# Side-chain swaps in a nanobody against a bacterial nuclear transport factor 2 family protein

The starting design is a nanobody (VHH) of 114 residues, modelled with all three CDRs against a bacterial protein of the nuclear transport factor 2 family. The target sequence may be just one domain of that protein.

Target: MPSHEEAIALFARRRDAWLGEDVDAYLALWAEDMTFQSPVHESPLRGRAAFGELVRRSFAFSRPVAFEFTHIAVHGATVLAEWKIAIERRDGGRRIEWWGMSVAEIHDGLIHTWREYWNPAVFTL

Starting design: QVQLQESGGGLVQAGGSLRLSCAASGSKVSFDQAGWYRQAPGKQREFVAISFLGLTRYAGSVKGRFTISRDNAKNTVYLQMNSLEPEDTAVYYCNVFVNGRDYWGQGTQVTVSA

A model of the two together, with the target as the first chain:
């Protein structure tokens, strides 16, 4: 079970890896059999390999600009987080900023599940 | 498994327009990425247009002339091709990316005459 300080440290490594576009460092924070769900996924995406391909492709379209975990709460293995994030489109430099909430299950220092909640209208212009 | 069927290809005069369609079937899916690629005879398959979670990119040679779009209710991806040139002659392939896997259609021929 993560401590609050361990959760902060894990998410700081996630932020740094994402801002640096370091896919290998980013994926190292996730369990091999992880799941990922967001408002644009009808069912959870399963497995670190599939998630890694999604992440890698996202960098072809967007440059990471900002990522901040603004609030983190820990209850057993469950971690709740509020965050703010920004990207810049690579096809013209338009900045997109949004925020959301997530529920994570963290075991042995790895993210096993991640569900996030945010307004998908941010991508419909 | 996802199955893709392209349609809308054909012969068109230079300066004309075509709209390609790619219908997805097999199971209900939401695409992380949808795209169009093309292959002219004797050449490698090349990127034309991609939509990733609402963000679009185009090959430089088609930017401003081609538009990718999708109709989620019909599970269909479109490529509107305007101001066609003979150099656009190719087999056009639909591609979707979902759950970490790419799926490809069989292709549709587009021929642009001078």
């Amino acid at each position: 079970m993560p401590s609050h300080e361990e959760a902060i440290a894990l998410f700081a490594r996630r932020r740094d890896a994402w801002l640096g576009e370091d896919v290998d460092a980013y994926l190292a924070l996730w369990a091999e059999d992880m799941t990922f769900q967001s408002p644009v996924h009808e069912s959870p995406l399963r497995g670190r390999a599939a998630f890694g391909e999604l992440v890698r492709r996202s960098f072809a379209f967007s440059r990471p600009v900002a990522f901040e975990f603004t609030h983190i709460a820990v209850h057993g293995a469950t971690v709740l987080a509020e965050w703010k994030i920004a990207i810049e489109r690579r096809d013209g430099g338009r900045r997109i900023e949004w925020w959301g909430m997530s529920v994570a299950e963290i075991h042995d220092g790895l993210i096993h599940t991640w569900r996030e909640y945010w307004n998908p209208a941010v991508f419909t212009l | 498994q996802v199955q893709l069927q392209e349609s809308g290809g054909g012969l068109v005069q230079a300066g004309g327009s075509l709209r390609l369609s790619c219908a997805a079937s097999g199971s209900k899916v939401s695409f992380d990425q949808a795209g169009w690629y093309r292959q002219a005879p004797g050449k490698q398959r090349e990127f034309v247009a991609i939509s990733f979670l609402g963000l679009t990119r185009y090959a430089g040679s088609v930017k401003g002339r081609f538009t990718i779009s999708r109709d989620n209710a019909k599970n269909t991806v479109y490529l509107q091709m305007n101001s066609l040139e003979p150099e656009d002659t190719a087999v056009y392939y639909c591609n979707v990316f979902v759950n970490g896997r790419d799926y490809w259609g069989q292709g549709t021929q587009v021929t642009v005459s001078a």

Residues are numbered sequentially along each chain, not by an antibody scheme. In CDR1, D32 hydrogen-bonds to target H41 and rests against target L54. In CDR2, F52 lies along a target helix at L54, R57, S58 and F61. Binder I50, L55 and R57 also meet F61, and binder L53 covers target V40. In CDR3, F97 leans on target E53 and R57, and D102 forms a salt bridge with that arginine.

All structures here are computer models, and every effect on binding is predicted from them rather than measured. Each mutant is compared with the parent sequence, meaning the best design up to that point. Swaps always refer to binder residues.

## S30→Y

S30 in CDR1 only grazes target V40 and E42. With tyrosine in its place, computed binding goes up. The ring lies against target V40, H41 and E42, although binder L53 loses its contact with V40. The larger side chain probably covers loop surface that serine cannot reach. Y30 joins the parent sequence.

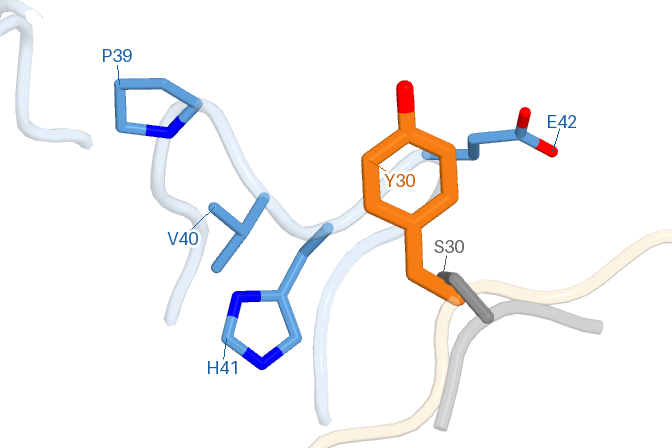
S30→Y beside target P39, V40, H41 and E42, with the old side chain gray, the new one orange and target residues blue. These views use one predicted model apiece and draw its polar contacts as dashes; the text counts only contacts that most of the models share.

## Y30→K

Lysine replaces the tyrosine that now rests on target V40, H41 and E42. The modelled interaction gets weaker, and Y30 stays. The mutant has no reliable pose, but the result suggests that a positive charge near E42 is a poor substitute for the ring.

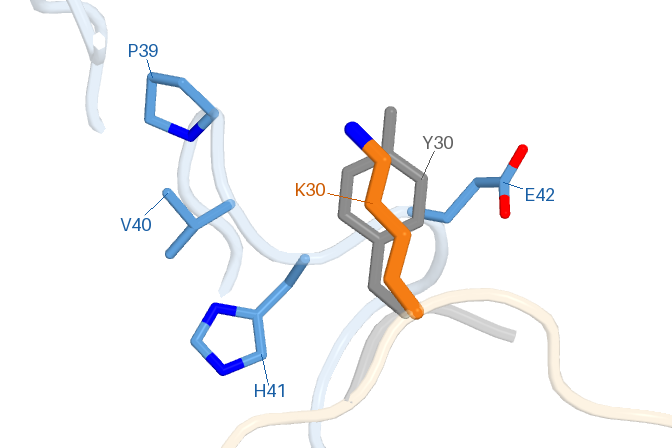
Y30→K with target residues P39 to E42.

## T56→H

T56 in CDR2 hydrogen-bonds to target R89 through the backbone. Histidine leaves computed binding essentially unchanged and is not adopted. It merely brushes target D91 and L125, so the side chain here seems to contribute little.

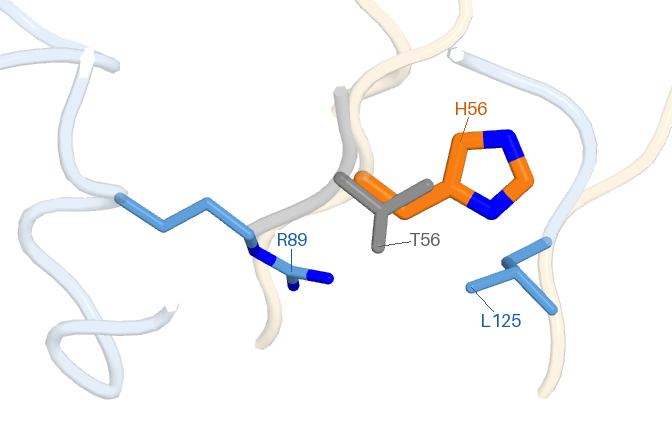
T56→H near target R89 and L125.

## F97→W

F97 in CDR3, here exchanged for tryptophan, sits against E53, L54 and R57 of the target helix. This mutant underperforms in silico and is dropped. Tryptophan meets the same residues, while hydrogen bonds disappear elsewhere, from binder T56 to target R89 and from binder R57 to the backbone of target A60. The bulkier ring may shift the nanobody without gaining new partners.

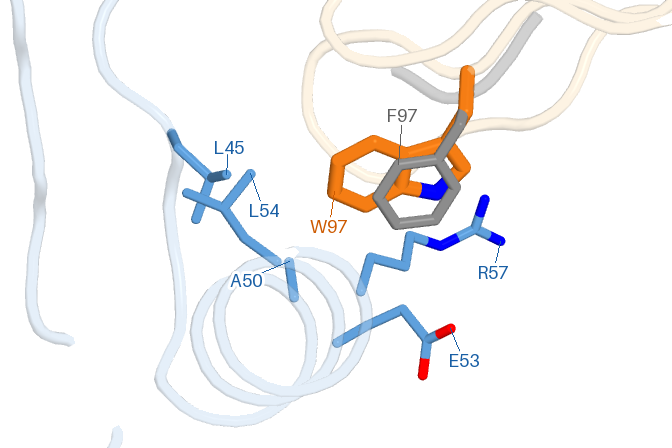
F97→W among target L45, A50, E53, L54 and R57.

## K28→N + Y30→E

Both swaps fall in CDR1, where K28 skims target E42 and Y30 covers target V40, H41 and E42. Computed binding goes down sharply, and neither is kept. The mutant cannot be placed with confidence. Losing the ring and bringing a negative charge near E42 could both hurt, but the effects of the two swaps cannot be separated.

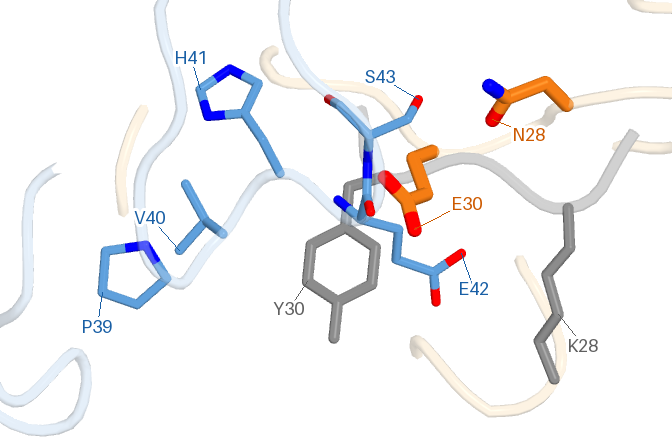
K28→N + Y30→E overlaid on the parent pose, beside target P39 to S43.

## D32→Y + Q33→T

D32 hydrogen-bonds to target H41 and touches target L54, while Q33 lies at the edge of target R57 and F61. The modelled interaction gets much weaker, so the pair is discarded. No dependable pose emerges. Loss of the bond to H41 is a plausible cause, though this mutant alone cannot establish it.

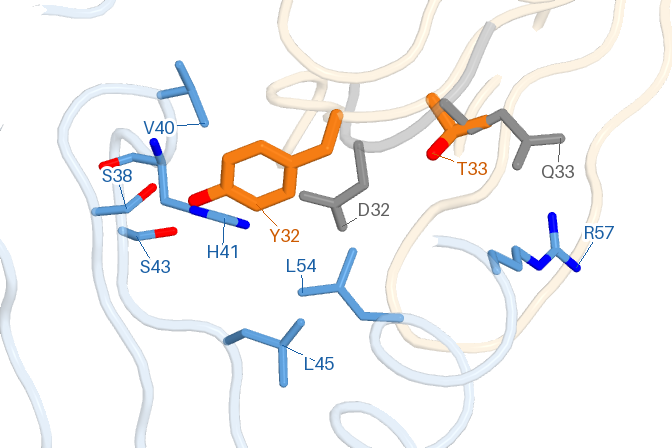
D32→Y + Q33→T overlaid on the parent pose, with target residues including H41, L54 and R57.

## G100→L

G100 in CDR3 makes only glancing contact with target A50 and E53. Leucine underperforms by a wide margin in silico, and glycine remains. With the pose uncertain, the reason is open: there may be no room for a side chain, or the loop may need a backbone shape that glycine adopts more easily.

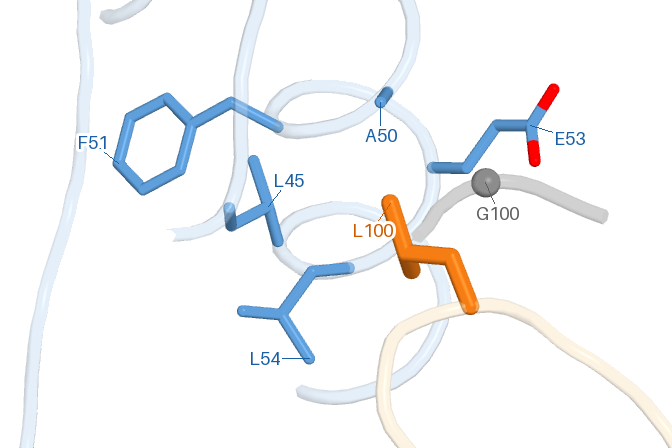
G100→L near target L45, A50, F51, E53 and L54.

## F97→K

Lysine takes the place of the phenylalanine lying on target E53, L54 and R57. Computed binding falls steeply, and the swap is rejected. The model finds no convincing arrangement. Although lysine could in principle pair with E53, it would also bring a positive charge near target R57 and remove a nonpolar contact.

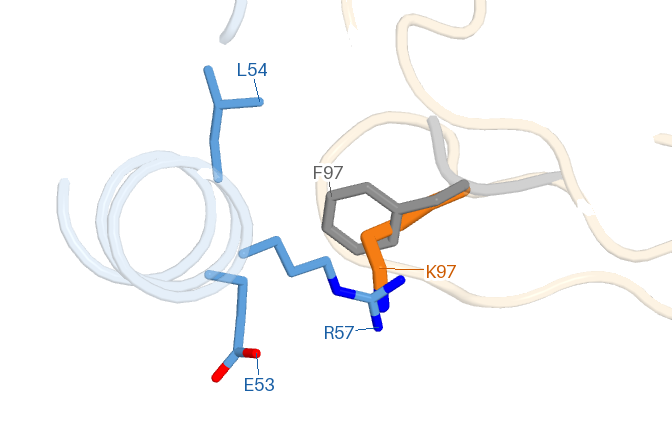
F97→K overlaid on the parent pose, at target E53, L54 and R57.

## F97→Q + G100→P

This mutant alters CDR3 both at F97, on target E53, L54 and R57, and at G100, just within reach of target A50 and E53. The modelled interaction is far weaker, leaving the parent sequence as it was. Its pose is unresolved. Glutamine is polar and proline constrains the backbone, and either could be responsible.

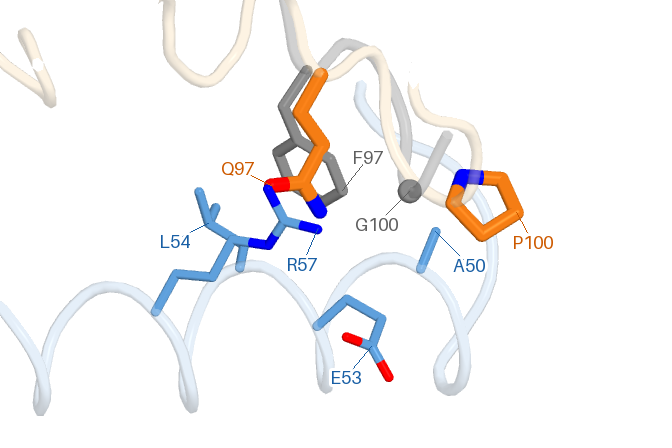
F97→Q + G100→P overlaid on the parent pose, at target A50, E53, L54 and R57.

## G54→L

Binder G54 in CDR2 scarcely reaches target F123. The leucine mutant outperforms the parent sequence in silico. Its side chain nestles against target V40, W118, P120 and F123, and filling this hydrophobic patch apparently outweighs the loss of the hydrogen bond from binder R57 to the backbone of target A60. The parent sequence now carries S30→Y + G54→L.

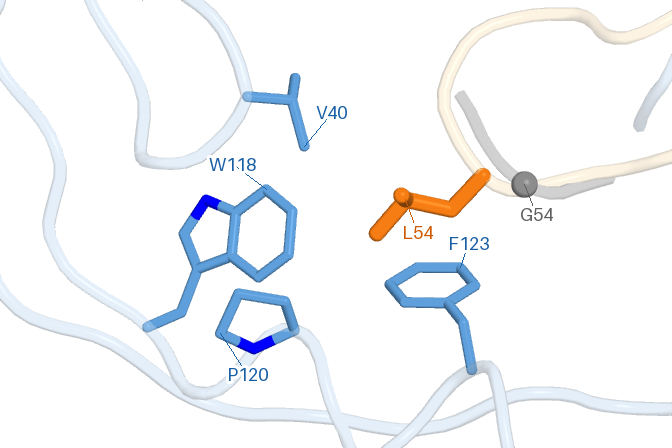
G54→L among target V40, W118, P120 and F123.

## D32→Y

D32, bonded to target H41 and resting on target L54, now becomes tyrosine with Q33 untouched. Computed binding goes down markedly, and aspartate is retained. The ring contacts target H41, L45 and L54, and binder Y30 gains a hydrogen bond to the backbone of target V40, but the bond from position 32 to H41 is gone. That small polar partner seems to matter more than added bulk, which could also explain the earlier double swap.

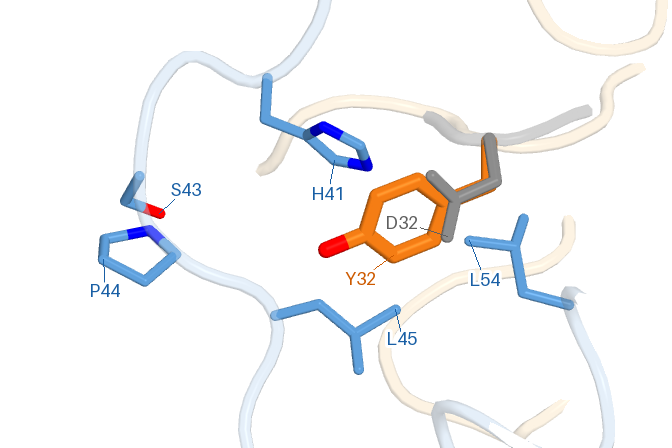
D32→Y near target H41, S43, P44, L45 and L54.

## F97→W with G54→L in place

Tryptophan is tried in the updated parent sequence, where F97 touches target E53 and R57. The modelled interaction again gets weaker, and the swap is set aside. W97 adds target L54 to its neighbours, and binder Y30 gains contact with target H41. These gains do not explain the decline, though the repeat suggests that tryptophan is too bulky here.

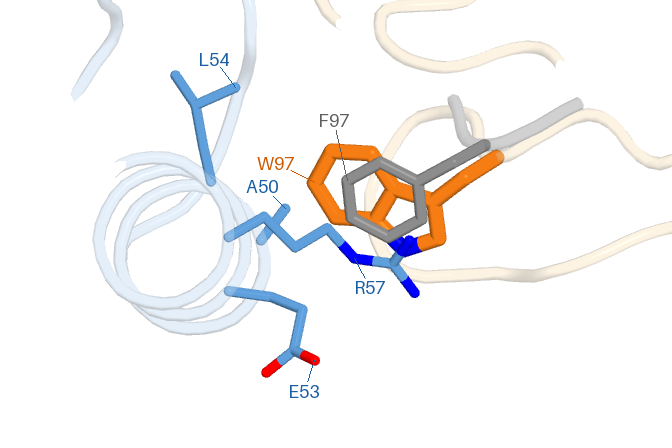
F97→W at target A50, E53, L54 and R57.

## Y30→L + F97→Y

In the current parent model, Y30 only brushes target E42, and F97 lies against target E53 and R57. The double mutant badly underperforms in silico and goes no further. It yields no trustworthy pose, so the cost could come from losing the CDR1 ring, adding a hydroxyl in CDR3, or both.

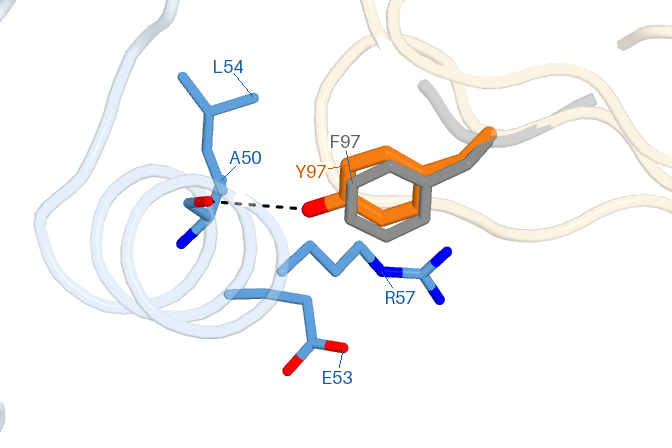
The F97→Y swap beside target A50, E53, L54 and R57.

## L55→F + F97→Y

L55 in CDR2 rests on target F123, and F97 on target E53 and R57. Computed binding drops a long way, and both parent residues stay. The placement is again uncertain. Sharing F97→Y with the previous mutant makes that swap suspect, but it is never tested alone, and phenylalanine at 55 might also crowd the interface.

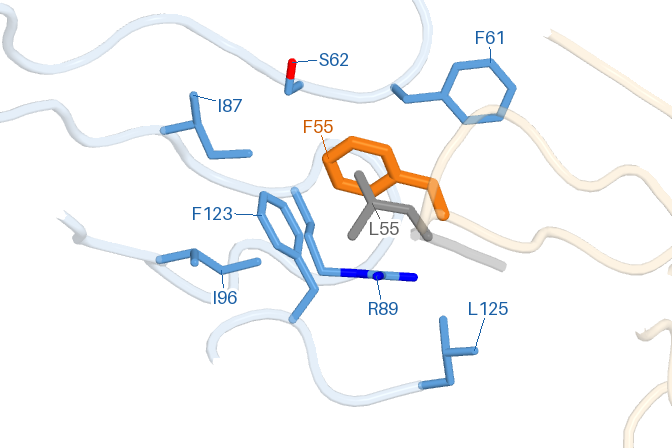
The L55→F swap with target residues including F61, R89, I96 and F123.

## R57→Y + F97→M

Binder R57 in CDR2 lies against target F61 and D91, while F97 contacts target E53 and R57. With both swaps, the modelled interaction gets much stronger. Y57 meets target F61, R89 and D91, M97 settles on target L54 and R57, and binder N99 gains a hydrogen bond to the backbone of target R46. Tyrosine may suit the aromatic F61 while removing a like charge near R89, and flexible methionine may fit the helix better than a ring. Neither can be credited alone, and both enter the parent sequence.

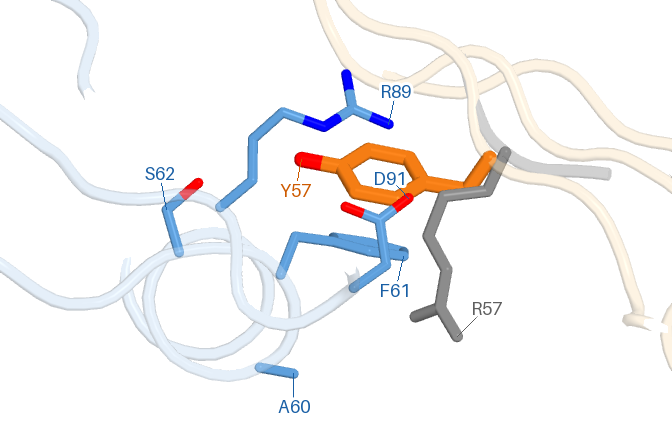
The R57→Y swap among target A60, F61, S62, R89 and D91.

## K28→H

K28 in CDR1 has only a marginal contact with target E42. Computed binding holds about level with histidine, and lysine is kept. Histidine is just as distant a partner for E42, consistent with a position at the rim of the interface.

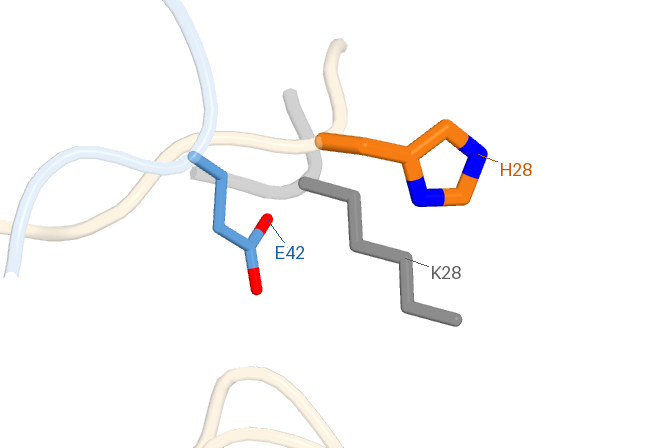
K28→H beside target E42.

## Y30→M + N99→F

Y30 now lies on target V40, and N99 in CDR3 hydrogen-bonds to the backbone of target R46. This mutant underperforms heavily in silico and is not carried forward. M30 contacts target H41 and E42 instead, while F99 only skims target S43, P44, L45 and A50. Trading a hydrogen bond for a loosely seated ring is a likely cost, though losing Y30 may contribute.

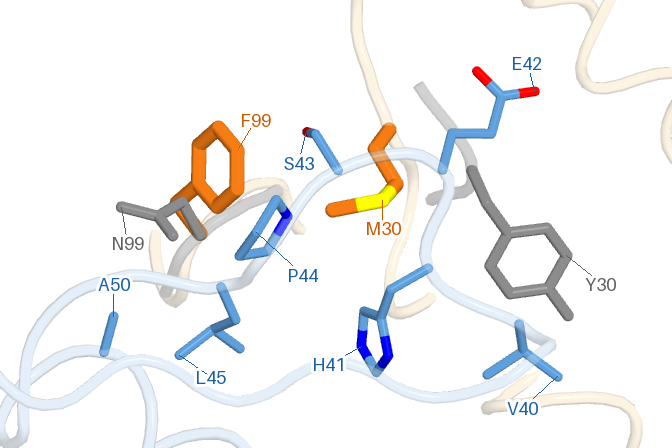
Y30→M + N99→F along target V40 to L45 and A50.

## The resulting design

The best design overall carries S30→Y + G54→L + R57→Y + F97→M. Its computed binding is far stronger than that of the starting design, and its interface is predicted with confidence.

Final design: QVQLQESGGGLVQAGGSLRLSCAASGSKVYFDQAGWYRQAPGKQREFVAISFLLLTYYAGSVKGRFTISRDNAKNTVYLQMNSLEPEDTAVYYCNVMVNGRDYWGQGTQVTVSA

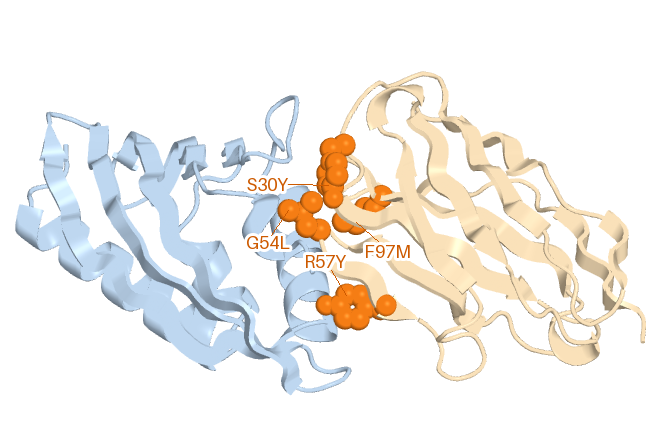
The whole final complex, with the target pale blue, the binder pale orange and side chains that differ from the start as orange spheres.

## What the target wants from a binder

The predictions favor broad nonpolar coverage by CDR2. Binder F52 lies along the target helix from L54 to F61, flanked by binder I50 on target F61 and binder L53 on target L54. Leucine at binder position 54 fills the patch of target V40, W118, P120 and F123, with binder L55 alongside on target I96 and F123. Of these, only position 54 is tested alone.

They also favor an aromatic side chain at binder position 30, beside target V40, and the pairing of tyrosine at 57, by target F61 and R89, with methionine at 97, on target L54 and R57. Polar contacts surround this core: binder D32 to target H41, N99 to the backbone of target R46, T56 through the backbone to target R89, and Q33 and D102 to target R57. Binder positions 28 and 56 each accept histidine without predicted gain.

The models argue against lysine at 30 or 97, tryptophan at 97, tyrosine in place of D32 and leucine in place of G100. Glutamate at 30, tyrosine at 97 and phenylalanine at 99 are doubtful, on the evidence of double swaps only. Added bulk is predicted to help where a small residue leaves nonpolar target surface uncovered, and to hurt where it displaces a polar anchor such as D32.